The target is the divalent-cation tolerance protein CutA from Paracoccaceae.

Target sequence: MTDDSPIALKVACPDTDIARTIASAAVGAGLAACGNIIPGVESVFQWQGKVERESEVLLWLTTRTSCLDRLVPLIRKHHPYDLPAITWSITGAEPETADWIKQTTR

Starting nanobody, numbered sequentially along the chain: EVQLVESGGGLVQAGGSLRLSCAASGFTISNANAYWYRQAPGKEREWVAAIFRDGSISYADSVKGRFTISRDNSKNTVYLQMNSLKPEDTAVYYCNVYQATGPRRADSYWGQGTQVTVSS

Predicted starting complex, target first:
Amino acid sequence: MTDDSPIALKVACPDTDIARTIASAAVGAGLAACGNIIPGVESVFQWQGKVERESEVLLWLTTRTSCLDRLVPLIRKHHPYDLPAITWSITGAEPETADWIKQTTR
Amino acid sequence: EVQLVESGGGLVQAGGSLRLSCAASGFTISNANAYWYRQAPGKEREWVAAIFRDGSISYADSVKGRFTISRDNSKNTVYLQMNSLKPEDTAVYYCNVYQATGPRRADSYWGQGTQVTVSS
């Protein structure tokens, strides 16, 4: 298996401060190459048998497969929800971007 | 009612030290992660340090080795010891906690902030 593929990881955060904190912690630890913080997200989800709505901030982290075992626990430790939604996709990356991801993560 | 009150800020020369306190009421501080943030004039608020429920600690790169976060559960208080202060540490420092209110919900609580000014 190759596979230290590029990863696009997303996590919904309650506000910009948590999103910035997670991004700073992840990038500072070398577990993500960058984080994009997307405010203005309306989340719709099921809670206690009802459809709920919340204003959230989406954090999008760029990393690689070999960092996930350390990155996901870091996110959960900072995240104030009991069950934060942490999901990811394996992605392509053009070669210079892939090199940059490898060079900036450990 | 949850209340966080910061104290310990002030004016200090570069290279000096200050200790900030964040006293919590209406909330048991060890039940949540506690954070220090700071905001310099004209800049976005930025994370400085965290102490987690389990007692583990994390710092922003800009303060590693100079700042120490700690918690005294008997006084329901979180501290930030700031050593080797630099002019770029000048900011209003805020204490923050989140209280989970469901699987994907949390309420945020902030203190009013304490000013730290580091002169060159």

All structures and binding outcomes described here are computed predictions, and none has been measured.

## Variant 1: Y98->D

In the binder's CDR3, Y98 lies against target P14, D15, I18 and P80 and hydrogen-bonds to D15. With Y98->D, the design ranks far worse than the starting baseline and cannot be placed reliably on the target. Aspartate probably both strips away nonpolar contact and repels target D15.

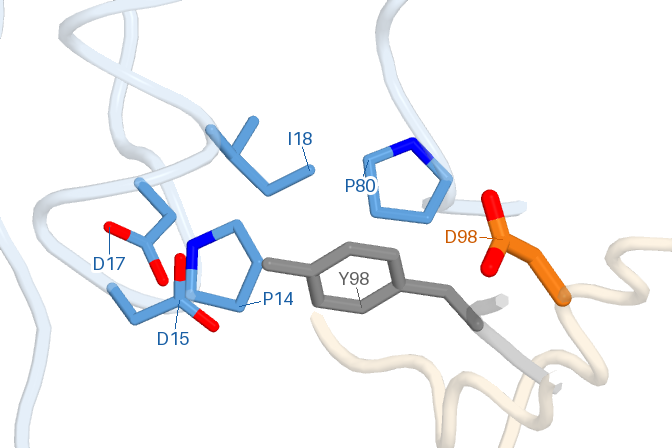
Y98->D near target P14, D15, I18 and P80, with the old side chain gray, the new one orange and target residues blue. Each close-up shows one of several predicted models, with close polar atoms joined by dashes; the discussion ignores those that don't recur across predictions.

## Variant 2: F52->Y

F52->Y adds a hydroxyl to a CDR2 ring resting on target K77 and H78, at the end of a helix. The variant is expected to be a weaker binder. Tyrosine keeps that packing and adds a hydrogen bond to H78, so the contacts leave the decline unexplained.

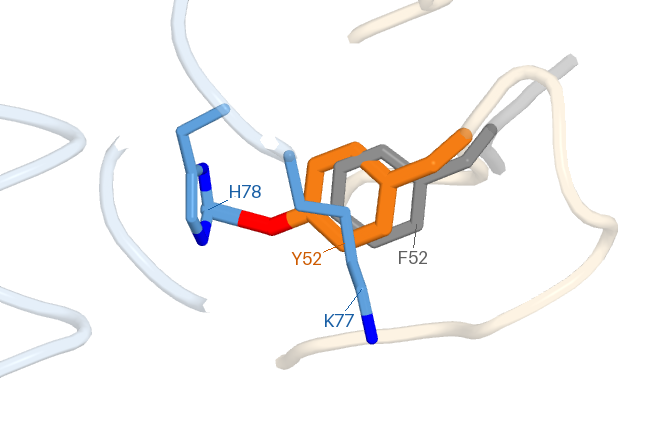
F52->Y beside target K77 and H78.

## Variant 3: Y98->H and S108->K

Y98->H replaces the tyrosine bonded to target D15, while S108->K lengthens a CDR3 residue that only grazes D15. The ranking is essentially unchanged, and the baseline stays. H98 retains only target I18 and P80, and the binder's polar bonds to target K77 disappear. However, K108 forms a salt bridge with D15, which may offset these losses.

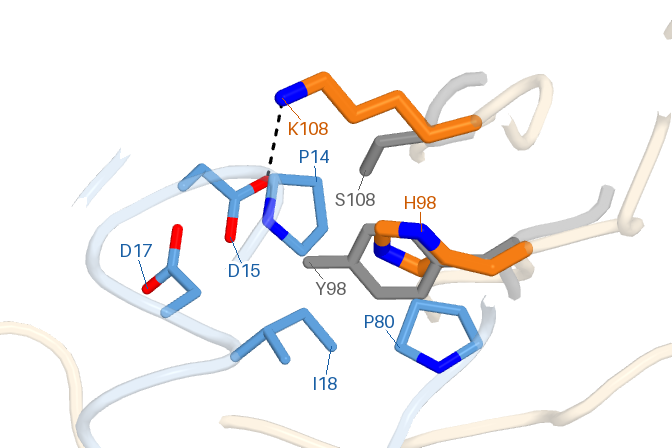
Y98->H and S108->K near target P14, D15, I18 and P80.

## Variant 4: F52->S and R105->I

F52->S removes the ring on target K77 and H78, and R105->I removes a CDR3 salt bridge to target E54. Together they rank worse. S52 scarcely reaches K77, binder D54 and S56 lose their bonds to it, and I105 contacts target W47 instead of E54. Either substitution could be responsible.

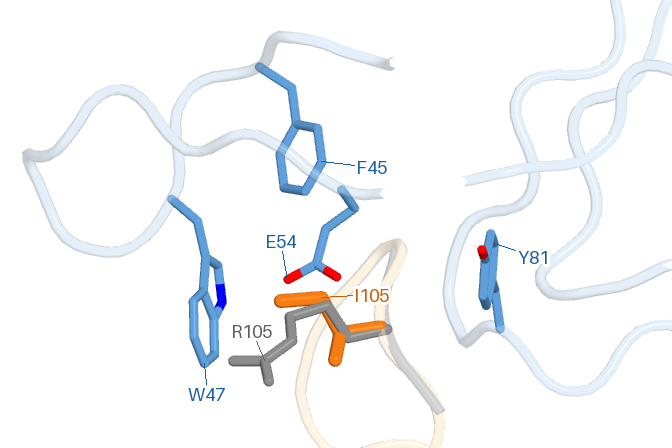
R105->I among target F45, W47, E54 and Y81.

## Variant 5: Y98->L

Y98->L puts an aliphatic side chain in place of the ring spanning target P14, D15, I18 and P80. A weaker binder is expected. Leucine keeps I18 and P80 but loses P14 and D15, suggesting that hydrophobicity alone is insufficient here.

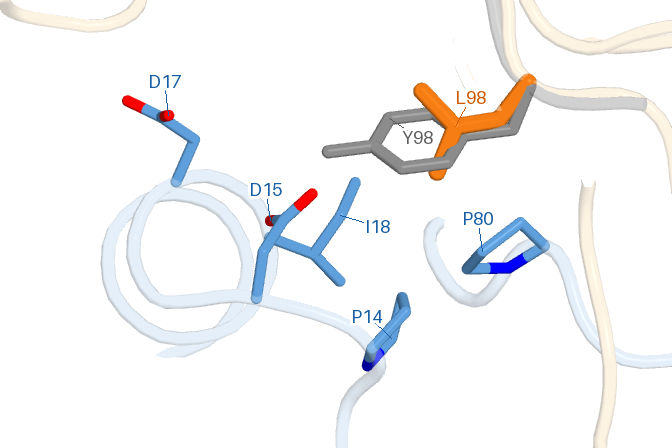
Y98->L near target P14, D15, I18 and P80.

## Variant 6: T101->R and P103->I

T101->R changes a CDR3 residue with no persistent partner. P103->I changes one that touches target W47 and L83 and makes backbone hydrogen bonds with D82 and L83. This variant ranks better and becomes the baseline.

R101 also lacks a stable contact, and I103 keeps the packing, although the backbone bonds are not seen in this model. Isoleucine may fit the hydrophobic patch better, or arginine may complement the acidic surface nearby, but their contributions cannot be separated.

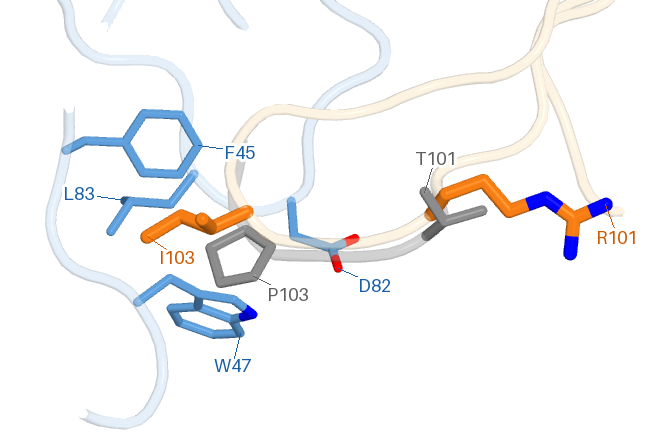
P103->I and T101->R near target F45, W47, D82 and L83.

## Variant 7: Y98->W

Y98->W enlarges the aromatic residue that hydrogen-bonds to target D15. The design ranks worse than the new baseline. Tryptophan covers the same target residues but makes no such bond, and binder Y35 loses a hydrogen bond to target H78. The tyrosine hydroxyl therefore seems to supply something that a larger ring cannot.

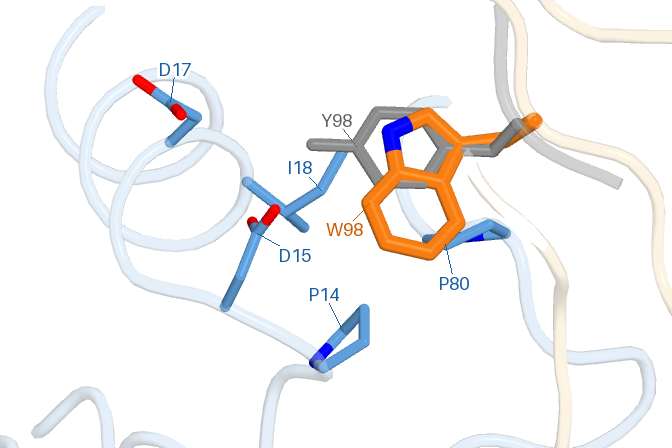
Y98->W near target P14, D15, I18 and P80.

## Variant 8: R104->S

In the baseline, CDR3 residue R104 lies along target F45 and Y81 and forms a salt bridge with E56. R104->S is expected to give a much weaker binder. Serine retains only the F45 contact. Arginine probably suits this site because its long side chain meets the aromatic rings while delivering a positive charge to the glutamate.

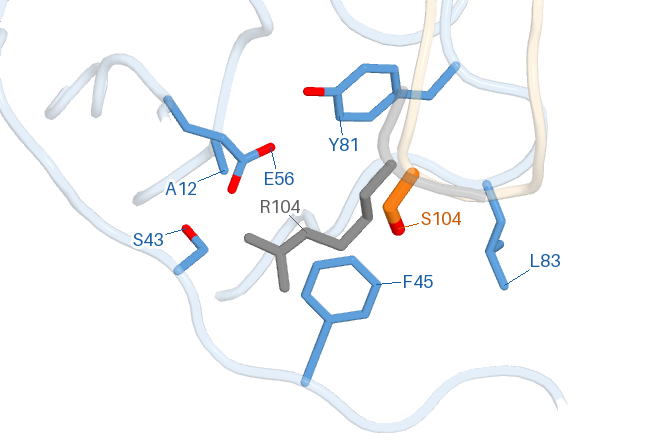
R104->S among target F45, E56 and Y81.

## Variant 9: N33->D and A106->Y

N33->D alters a CDR1 residue that hydrogen-bonds to the backbone of target K77, and A106->Y enlarges a CDR3 residue nestled against target P80 and Y81. The pair ranks worse. The K77 backbone bond is lost, plausibly because aspartate cannot donate it, and binder D54 and S56 also release K77. Y106 trades target P80 for P14. Neither substitution can be singled out.

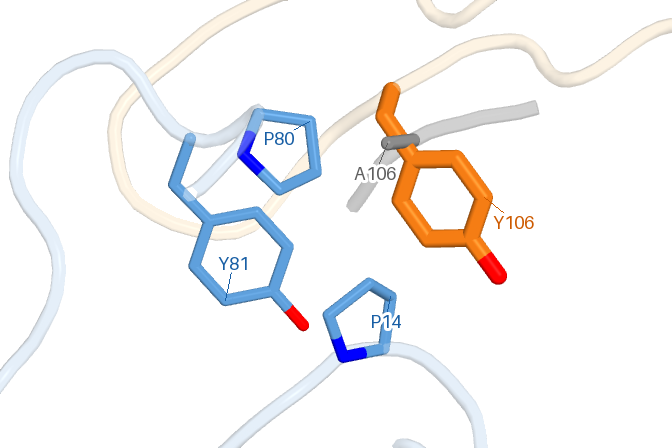
A106->Y beside target P14, P80 and Y81.

## Variant 10: A50->N

A50->N places a polar amide at a CDR2 position in only marginal contact with target H78. The variant is expected to be a stronger binder and is carried forward as the baseline. Asparagine remains just as marginal to H78, so the contacts offer no explanation for the gain.

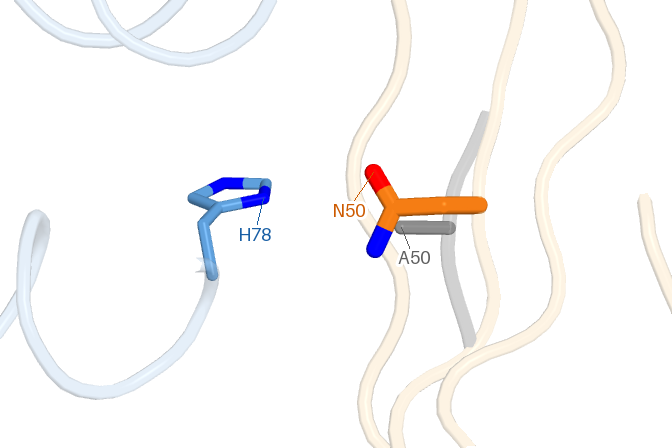
A50->N beside target H78.

## Variant 11: D54->N

D54->N neutralizes the CDR2 residue that forms a salt bridge with target K77. The result ranks worse. N54 has no lasting target contact, and binder N33 and Y35 shift toward target P80, giving up hydrogen bonds to K77 and H78. The negative charge appears to help hold this edge of the interface in place.

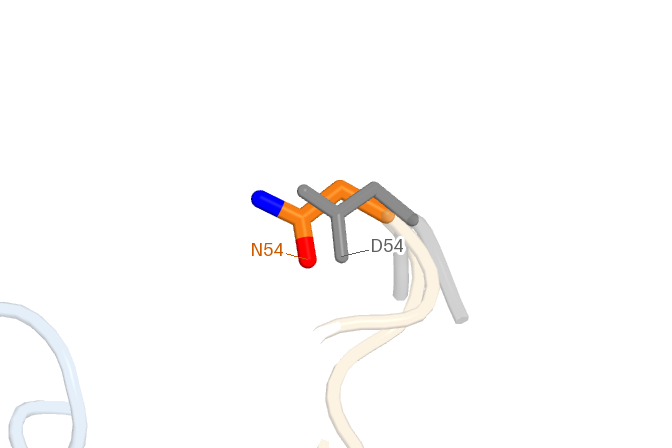
D54->N, with the old binder laid onto the new pose and no target residue close enough to draw.

## Variant 12: Y98->W and G102->R

Y98->W again replaces the partner of target D15, now alongside G102->R at a CDR3 glycine that brushes target D82. A far weaker binder is expected. W98 lacks the D15 hydrogen bond, R102 reaches target W47, and binder Y35 loses contact with target T21 and a bond to H78. Tryptophan alone cost less on an earlier baseline, which suggests that arginine adds to the penalty.

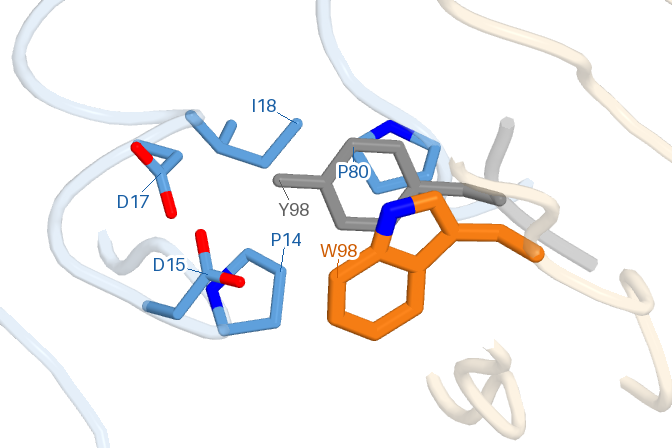
Y98->W near target P14, D15, I18 and P80.

## Variant 13: Y35->K and F52->Y

Y35->K replaces a CDR1 ring that rests on target I18 and T21 and hydrogen-bonds to the side chain and backbone of H78. F52->Y again modifies the ring on target K77 and H78. The combination ranks far worse.

Y52 bonds to H78 as before, but K35 hardly reaches I18 and T21, and framework residue Y37 loses target D17 and T21. Removing Y35 probably loosens the binder's hold on this helix, although F52->Y was itself unfavorable earlier.

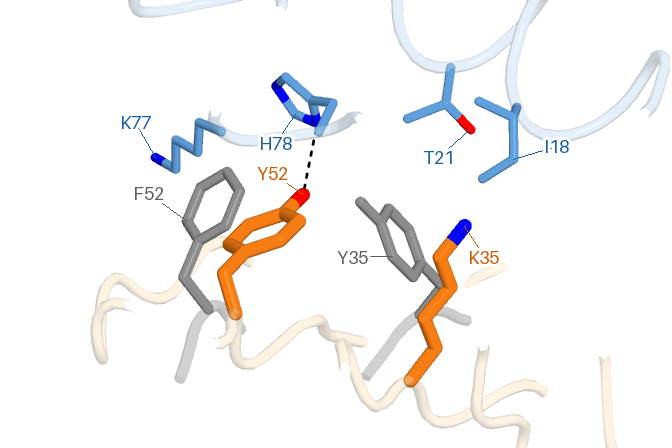
Y35->K and F52->Y near target I18, T21, K77 and H78.

## Variant 14: I103->G

I103->G removes the side chain touching target W47 and L83, at a position whose backbone bonds to L83 in the current baseline. The variant ranks worse. Glycine makes backbone hydrogen bonds with both D82 and L83 but loses the packing. Nonpolar contact, which proline and isoleucine both provide, thus seems to outweigh the extra backbone bonding.

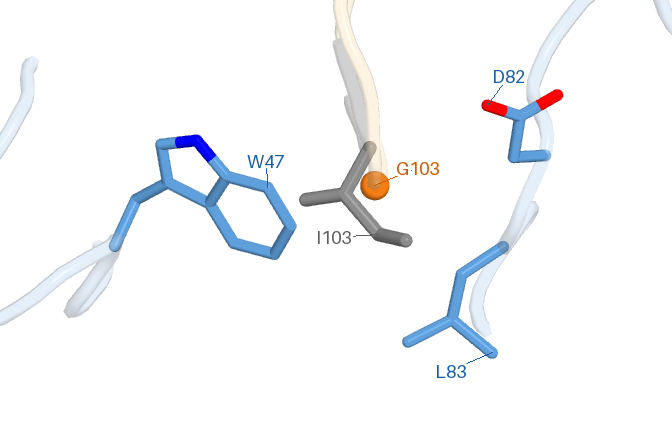
I103->G beside target W47, D82 and L83.

## Variant 15: G102->R

G102->R is now made alone, at the glycine skirting target D82. The design is expected to be a much weaker binder. Arginine gains contact with target W47, but binder N33 and Y35 move toward target P80 and lose interactions with K77, T21 and H78. Added bulk may displace the binder, or the loop may need a backbone conformation that glycine adopts more easily.

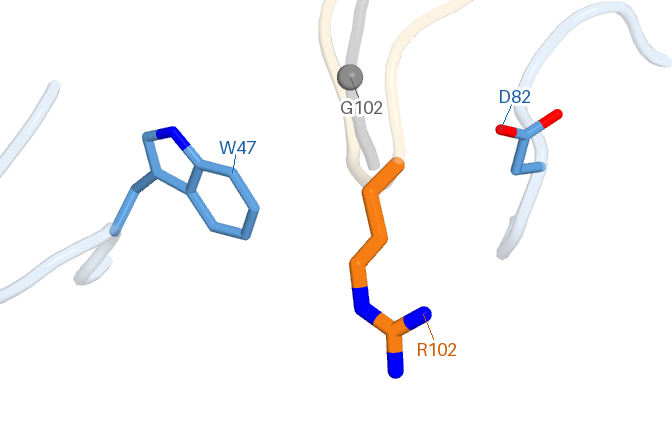
G102->R beside target W47 and D82.

## Variant 16: G102->K and R104->K

G102->K puts lysine beside target D82, while R104->K conserves the charge of the residue engaging target F45, Y81 and E56. This pair ranks far worse. K104 keeps F45 and the E56 salt bridge, but exchanges packing against Y81 for a backbone hydrogen bond. K102 contacts target W47 and L83, and binder N33 and Y35 lose the same interactions as with R102. That recurrence implicates position 102, without excluding a cost at 104.

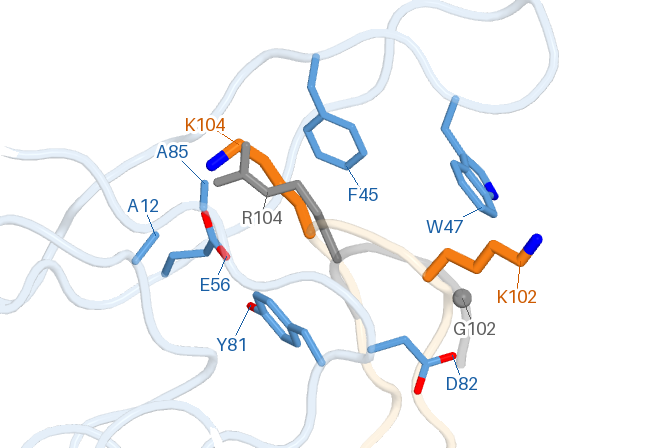
R104->K and G102->K among target F45, W47, E56, Y81 and D82.

## Variant 17: N50->A and R105->S

N50->A restores alanine at the fringe of target H78, and R105->S shortens a residue that now forms salt bridges with target E52 and E54. The ranking is worse. S105 still touches E54 without an ionic bond, and binder R101 pairs with E54 instead. The lost bridges may matter, but undoing the favorable substitution at position 50 could also account for the decline.

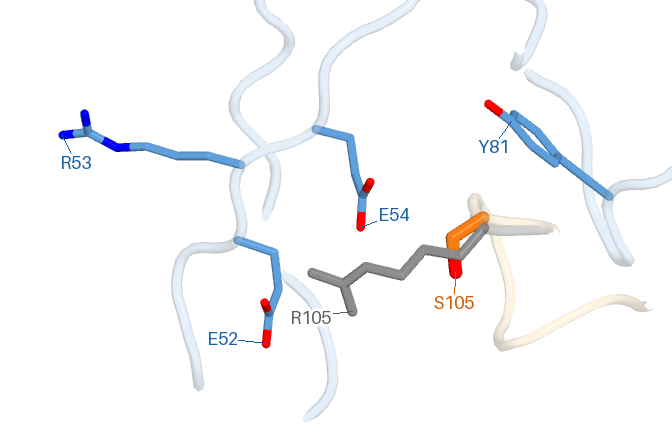
R105->S near target E52, E54 and Y81.

## Variant 18: S56->V and R104->E

S56->V removes a CDR2 hydroxyl bonded to target K77, and R104->E reverses the charge paired with target E56. The variant ranks far worse, and no dependable binding arrangement emerges. Repulsion between binder E104 and target E56 is a likely cause, consistent with the cost of serine at 104, although the valine may contribute.

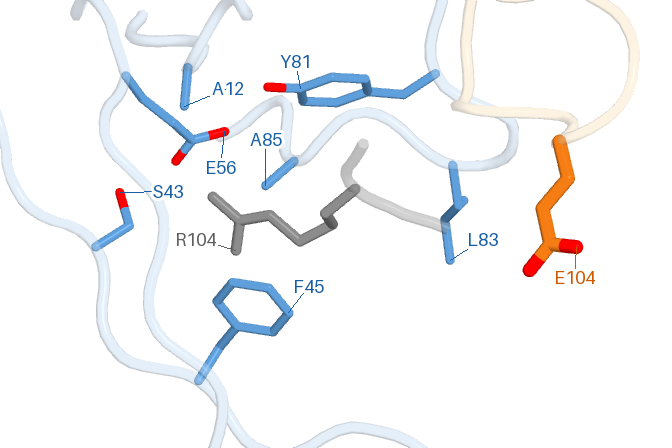
R104->E near target F45, E56 and Y81, with the variant laid onto the earlier design's pose.

## The final design and the target's preferences

The best design is variant 10, which carries A50->N, T101->R and P103->I. It ranks far better than the starting nanobody, and its interface is predicted with confidence.

Final sequence: EVQLVESGGGLVQAGGSLRLSCAASGFTISNANAYWYRQAPGKEREWVANIFRDGSISYADSVKGRFTISRDNSKNTVYLQMNSLKPEDTAVYYCNVYQARGIRRADSYWGQGTQVTVSS

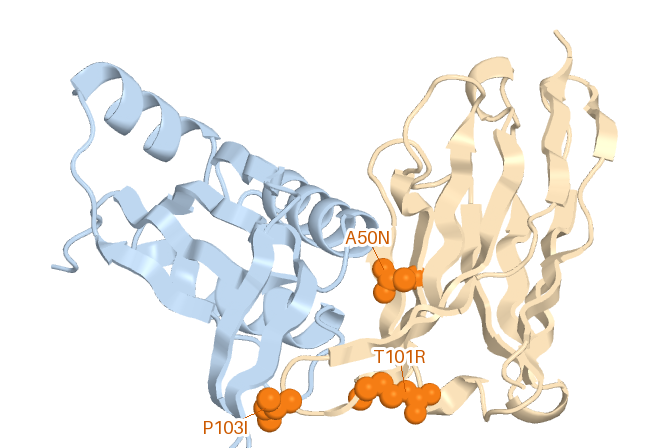
The final complex, with the target pale blue, the binder pale orange and the side chains that differ from the start as orange spheres.

In CDR3, the predictions favor pairing nonpolar contact with a well-placed polar group. Binder Y98 covers target P14, I18 and P80 while bonding to D15, and R104 joins target F45 and Y81 to the acidic E56. Position 103 prefers a hydrophobic side chain against target W47 and L83, whereas position 102 is best left as glycine. Binder R105, facing target E52 and E54, and the small A106, against P80 and Y81, appear worth keeping, although they are changed only alongside other residues.

Along the target's helices, the predictions favor binder Y35 against I18, T21 and H78, phenylalanine at 52, and a negative charge at 54 for target K77, supported by hydrogen bonds from binder N33 and S56. Asparagine is preferred to alanine at 50 for reasons that remain unclear. Binder Y37, E44, R45, W47 and W110 provide framework contacts with the helix bearing target D17, R20 and T21, but their importance is untested.

The predictions disfavor acidic residues facing target D15 or E56, long basic side chains at binder position 102, and shortening the side chains at 103 or 104. They also caution against pursuing a new contact for its own sake, since both Y52 and R102 gain one in designs that rank worse.